The target is large ribosomal subunit protein uL11B/uL11C from Bacillus cereus.

Target sequence: MAKKVLKVVKIQLPAGKANPAPPVGTVLGPTGVNIMMVCKEYNALTQGQAGMIIPAEITIYEDRSFSMKIKTAPVAELLKREAGISKGSGEPNKSKIGSITEEKLREIAEYKFPDMNAASVEAAMRTIEGTARSMGITVQK

Starting nanobody (VHH), numbered sequentially: QLQLVESGGGLVQAGGSMRLSCAASRNVELWMLGWHRQAPGKQRELVAKILAKETYYADSVKGRFTISRDNTKNTVYLQMNSLKVEDTAVYYCAALELQPFKFYWGQGTQVTVSS

All structures and outcomes are computed, so statements about binding describe predicted interfaces that no experiment has tested.

The first round puts tyrosine in place of Leu96 in the binder's CDR3, and predicted binding is weaker. The leucine rests against the target's helical Tyr111, whereas the variant cannot be placed reliably on the target. The aromatic ring may be too bulky here, and leucine stays.

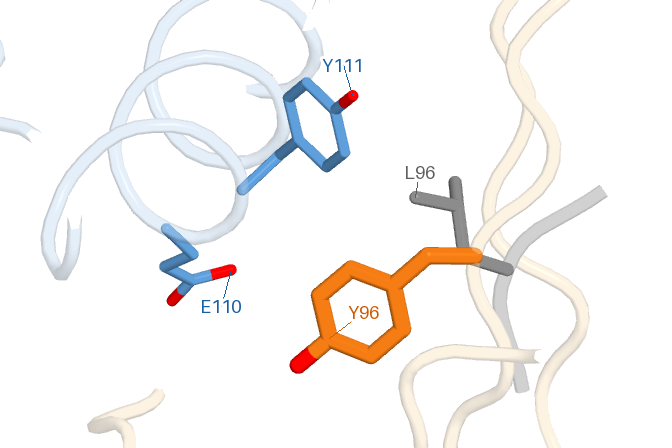
Tyrosine (orange) in place of Leu96 (gray), with the target's Glu110 and Tyr111 in blue. In every panel, a dashed line is a polar contact in that particular model; the description keeps to bonds found in a majority of the models.

Round two tries isoleucine in place of Leu96, which ranks higher and becomes the baseline. Contact with the target's Tyr111 persists, while the binder's His36 and Glu54 now meet the target's Glu110 and Lys69, respectively, and its Arg44 forms a salt bridge with target Glu103. Branching closer to the backbone, with no added bulk, may seat the whole binder better.

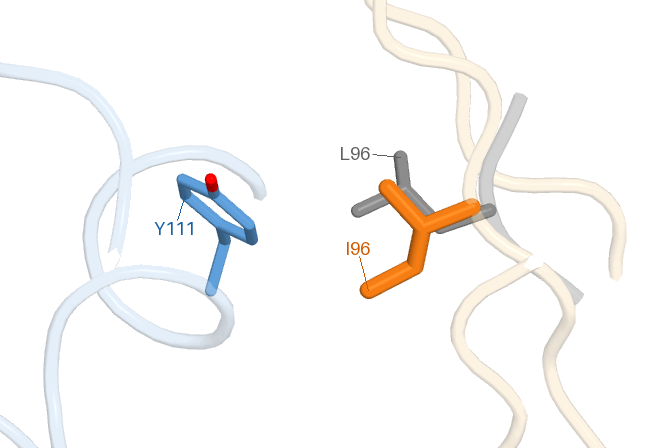
Isoleucine in place of Leu96, beside the target's Tyr111.

Tyrosine in place of Lys102, also in CDR3, is predicted to be harmful in round three and is dropped. Either side chain only grazes the target's Lys104, so the local contacts explain little. The binder's Gln99 does lose its hydrogen bond to target Arg81, suggesting an indirect effect on the loop.

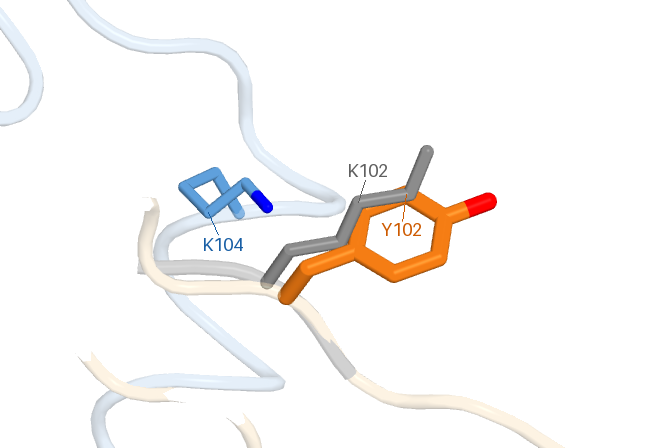
Tyrosine in place of Lys102, near the target's Lys104.

Round four combines valine in place of Glu54 with methionine in place of Tyr56, both in CDR2, for a large predicted loss. In the baseline, the glutamate lies against the target's Lys69 and hydrogen-bonds to the backbone of its Ile70, while the tyrosine covers target Pro114. The variant has no dependable binding geometry. Losing a polar group beside the strand or a ring against the proline could each matter, and neither mutation is kept.

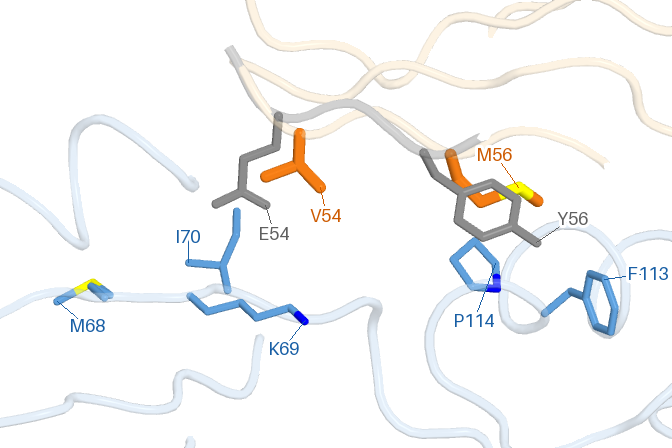
Valine in place of Glu54 and methionine in place of Tyr56, with the target's Lys69, Ile70, Phe113 and Pro114.

With asparagine in place of Phe101, round five ranks far lower. This CDR3 phenylalanine nestles among the target's helical Leu78, Lys104, Glu107, Ile108 and Tyr111, and its backbone hydrogen-bonds to that lysine. No convincing complex emerges with asparagine, which is probably too small and polar for the site. Phenylalanine remains.

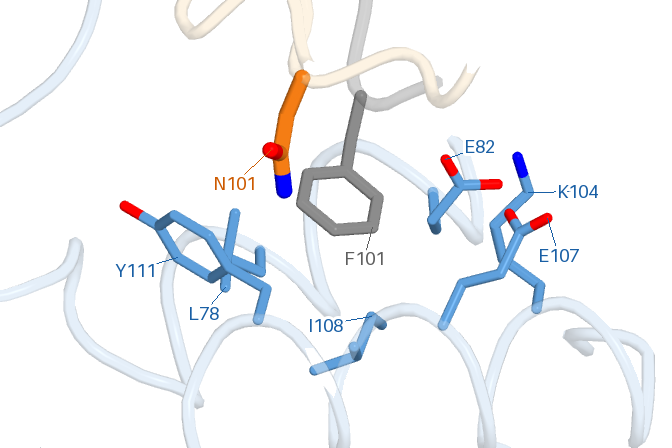
Asparagine in place of Phe101, overlaid on the baseline pose among the target's Leu78, Lys104, Ile108 and Tyr111.

In round six, tryptophan in place of Tyr56 brings a predicted gain and is carried forward. Where tyrosine touches only the target's Pro114, tryptophan also reaches the adjacent Phe113. Its broader ring plausibly buries more of this hydrophobic patch.

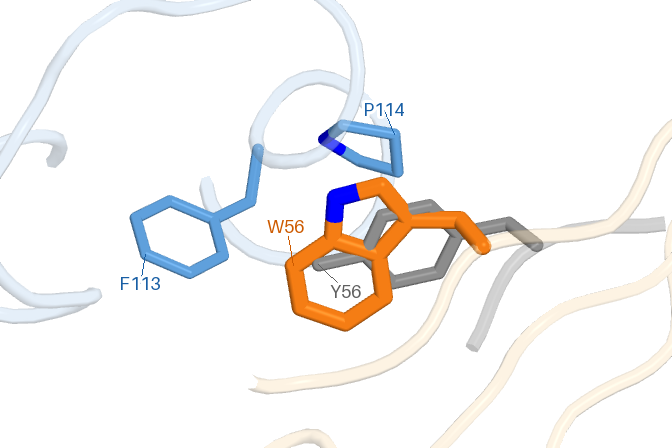
Tryptophan in place of Tyr56, with the target's Phe113 and Pro114.

Round seven pairs asparagine in place of Leu30, in CDR1, with tryptophan in place of Phe101, and predicted binding weakens. The leucine lies on the target's Gln47 and Gly48, whereas asparagine meets target Leu45 and bonds to the Gln47 backbone. Tryptophan retains most of phenylalanine's neighbors but exchanges the target's Lys104, including the backbone hydrogen bond, for packing and a hydrogen bond with target Glu82. Elsewhere, the binder's Lys53 gains a salt bridge, while its Gln43, Leu46 and Phe103 lose contacts. The larger ring may shift the binder, though the two effects cannot be separated here. The baseline stands.

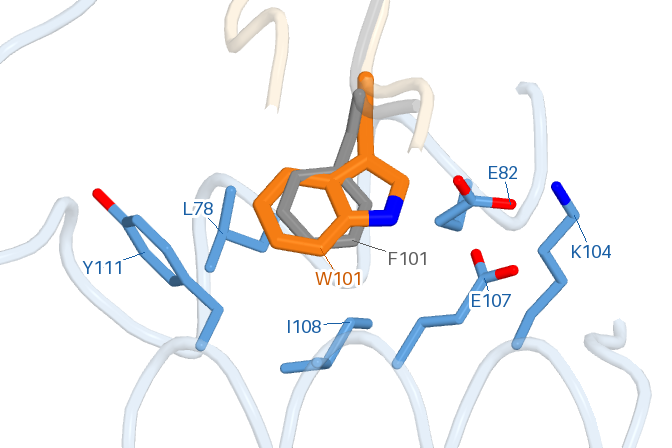
Tryptophan in place of Phe101, among the target's Leu78, Glu82, Lys104, Ile108 and Tyr111.

Glutamate in place of Lys49, in CDR2, is predicted to be very harmful in round eight. The lysine sits against the target's Pro114, and without it the binder's placement becomes uncertain. Glutamate would bring negative charge near the target's Glu110, so repulsion is a plausible cause. Lysine is retained.

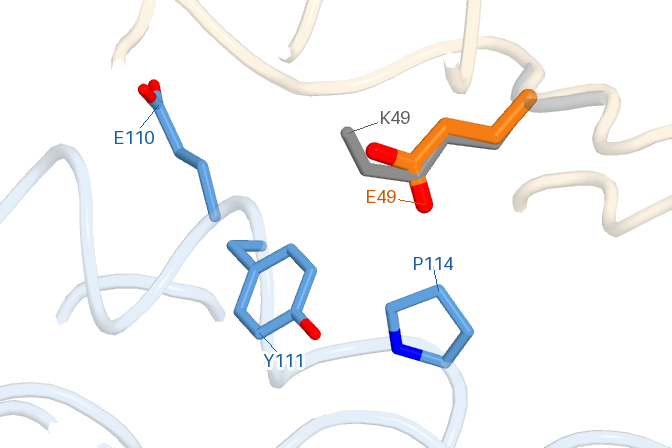
Glutamate in place of Lys49, overlaid on the baseline pose with the target's Glu110, Tyr111 and Pro114.

Round nine introduces glutamine in place of Glu54, leaving predicted binding about the same. Glutamine keeps the contact with target Lys69 and adds packing and a backbone hydrogen bond at the neighboring Ile70, while the binder's Gln43 stops packing against target Arg106. These changes may offset each other, and the baseline is unchanged.

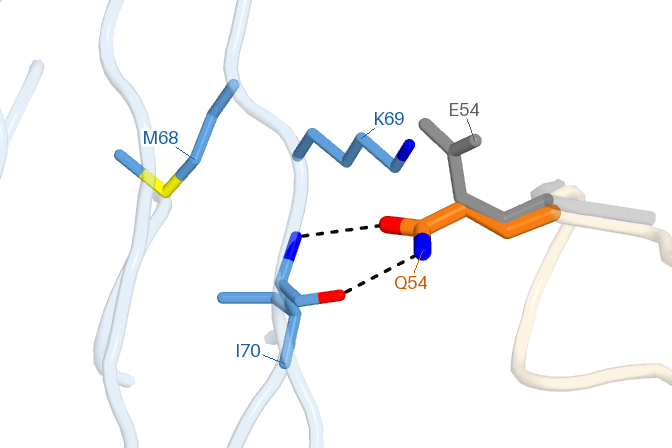
Glutamine in place of Glu54, alongside the target's Met68, Lys69 and Ile70.

In round ten, tyrosine in place of Leu30 accompanies glutamine in place of Glu54, and the pair ranks higher, becoming the baseline. Tyrosine keeps leucine's contact with the target's Gln47 but not its Gly48, and glutamine again engages target Lys69 and Ile70. The binder's Leu51 also reaches that isoleucine, and its Arg44 no longer sits close to the like-charged target Arg106. Since glutamine alone makes little difference, the gain presumably comes from the tyrosine or from the combination.

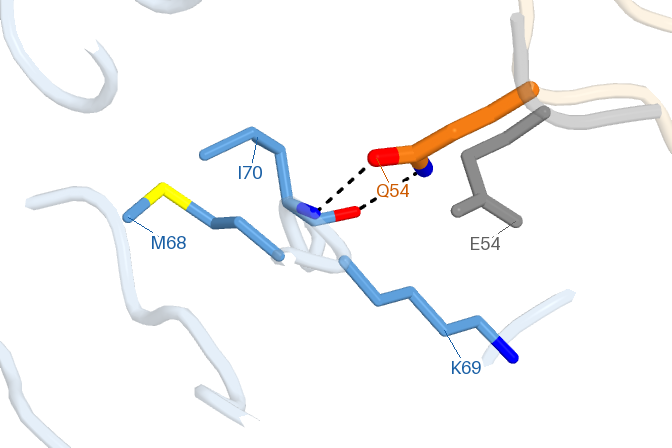
Glutamine in place of Glu54, shown with the target's Met68, Lys69 and Ile70.

Round eleven places glutamate in place of Met32, valine in place of Ala52 and tyrosine in place of Phe103, one in each CDR. Predicted binding is stronger, and all three are kept. Glutamate leans on the target's Tyr111 just as methionine does, and valine rests on target Leu45, which alanine scarcely reaches. Tyrosine gives up phenylalanine's contact with target Glu110 but stays against the target's Glu107 and Tyr111, adding hydrogen bonds to their backbone.

Elsewhere, the binder's His36 hydrogen-bonds to target Glu110 and its Lys53 pairs with target Glu41, although its Lys49 loses packing and its Arg44 again approaches target Arg106. Fuller hydrophobic contact and new polar bonds could both contribute, and no single mutation can be credited.

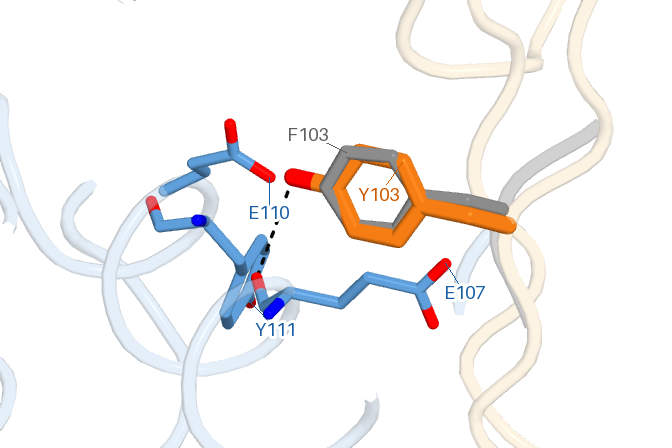
Tyrosine in place of Phe103, with the target's Glu107, Glu110 and Tyr111.

Arginine in place of Tyr103 gives a large predicted loss in round twelve and is discarded. The tyrosine's packing and hydrogen bonds give way to glancing contact with the target's Glu107, Glu110 and Tyr111. The binder's Glu32 and His36 also disengage from target Tyr111 and Glu110, respectively, though its Gln43 gains a hydrogen bond to target Glu122. Despite its acidic residues, this stretch of helix appears to suit a flat ring better than a flexible positive side chain.

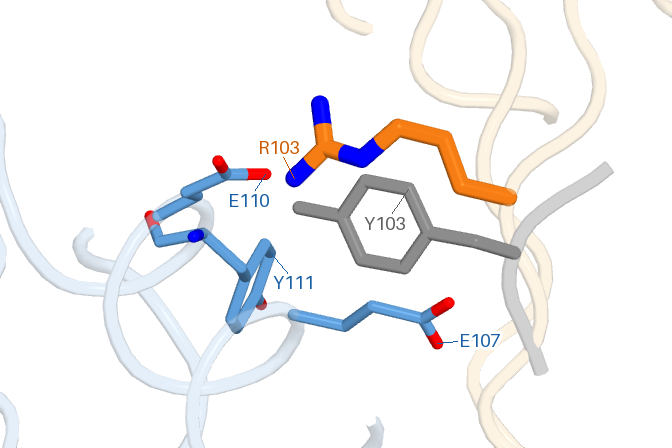
Arginine in place of Tyr103, with the target's Glu107, Glu110 and Tyr111.

Round thirteen tests serine in place of Trp56 together with asparagine in place of Tyr103, and the variant ranks far lower. Serine has no lasting contact where tryptophan covers the target's Phe113 and Pro114. Asparagine holds on to target Glu107 but loses target Tyr111. The binder's His36 and Gln43 also lose hydrogen bonds, while its Phe101 gains contact with target Glu82. Reduced aromatic surface is the likely cause, with each mutation's share unknown, and both rings stay.

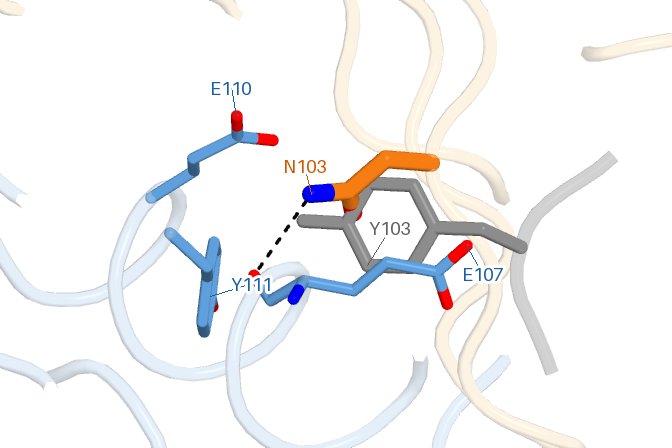
Asparagine in place of Tyr103, with the target's Glu107, Glu110 and Tyr111.

Asparagine in place of Tyr30 is predicted to be harmless in round fourteen, but offers no gain and is not adopted. Both residues touch the target's Gln47, and asparagine adds a hydrogen bond to it, while the binder's Glu32 loses contact with target Tyr111. In this background, position 30 does not seem to need a ring.

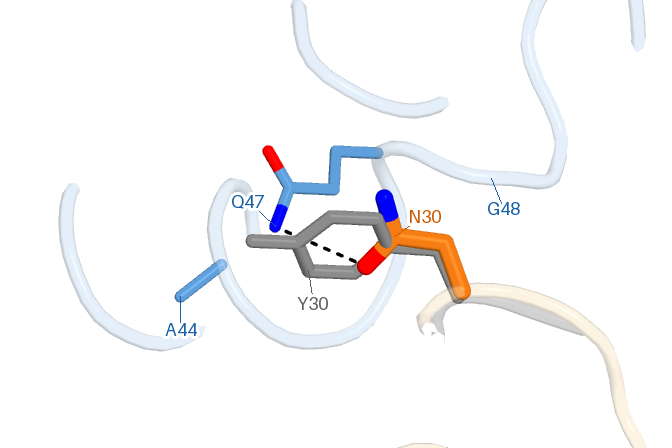
Asparagine in place of Tyr30, near the target's Ala44, Gln47 and Gly48.

With lysine in place of Leu98, in CDR3, round fifteen yields weaker predicted binding, so leucine is kept. Both contact the target's Gln49 and Tyr111, but lysine misses its Met52, and the binder's Leu46, Leu51 and Lys53 also lose contacts. A branched hydrophobic side chain probably fits between the methionine and tyrosine better than a charged one.

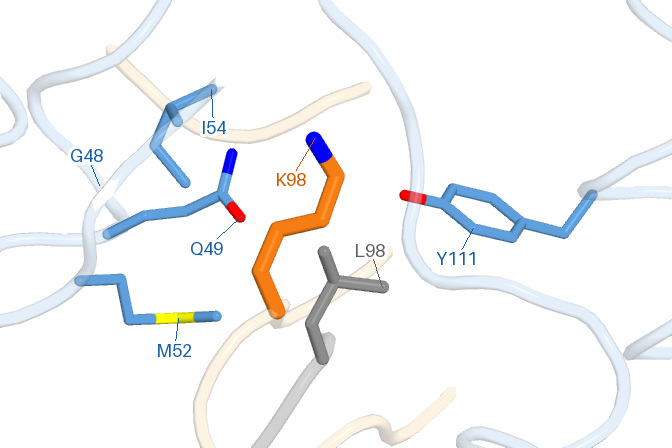
Lysine in place of Leu98, among the target's Gln49, Met52, Ile54 and Tyr111.

The best design overall is the baseline from round eleven, which ranks far above the start and has a confidently predicted interface. It differs from the start at Tyr30, Glu32, Val52, Gln54, Trp56, Ile96 and Tyr103.

Its sequence is: QLQLVESGGGLVQAGGSMRLSCAASRNVEYWELGWHRQAPGKQRELVAKILVKQTWYADSVKGRFTISRDNTKNTVYLQMNSLKVEDTAVYYCAAIELQPFKYYWGQGTQVTVSS

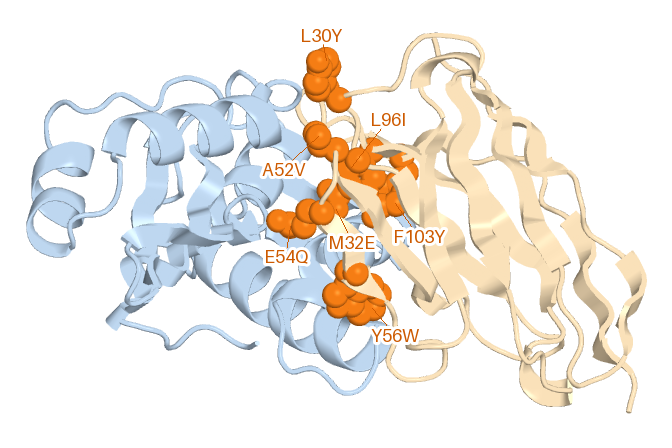
The whole final complex, with the target pale blue, the binder pale orange and side chains that differ from the start as orange spheres.

The predictions favor a binder that covers the target's helical surface from Glu107 to Pro114 with aromatic and aliphatic side chains. On the binder, this means phenylalanine at 101, tyrosine at 103 and tryptophan at 56, with isoleucine at 96 and leucine at 98 against the target's Tyr111. Polar contacts surround this core. In the best design, the binder's Lys49 hydrogen-bonds to the helix backbone, its Gln54 bonds to the strand at target Ile70, and its framework His36 and Arg44 engage target Glu110. Position 30 is more permissive, accepting tyrosine or asparagine.

The predictions disfavor tyrosine at binder positions 96 and 102, a negative charge at 49, a positive charge at 98 or 103, and variants that trade the central aromatic residues for small polar ones.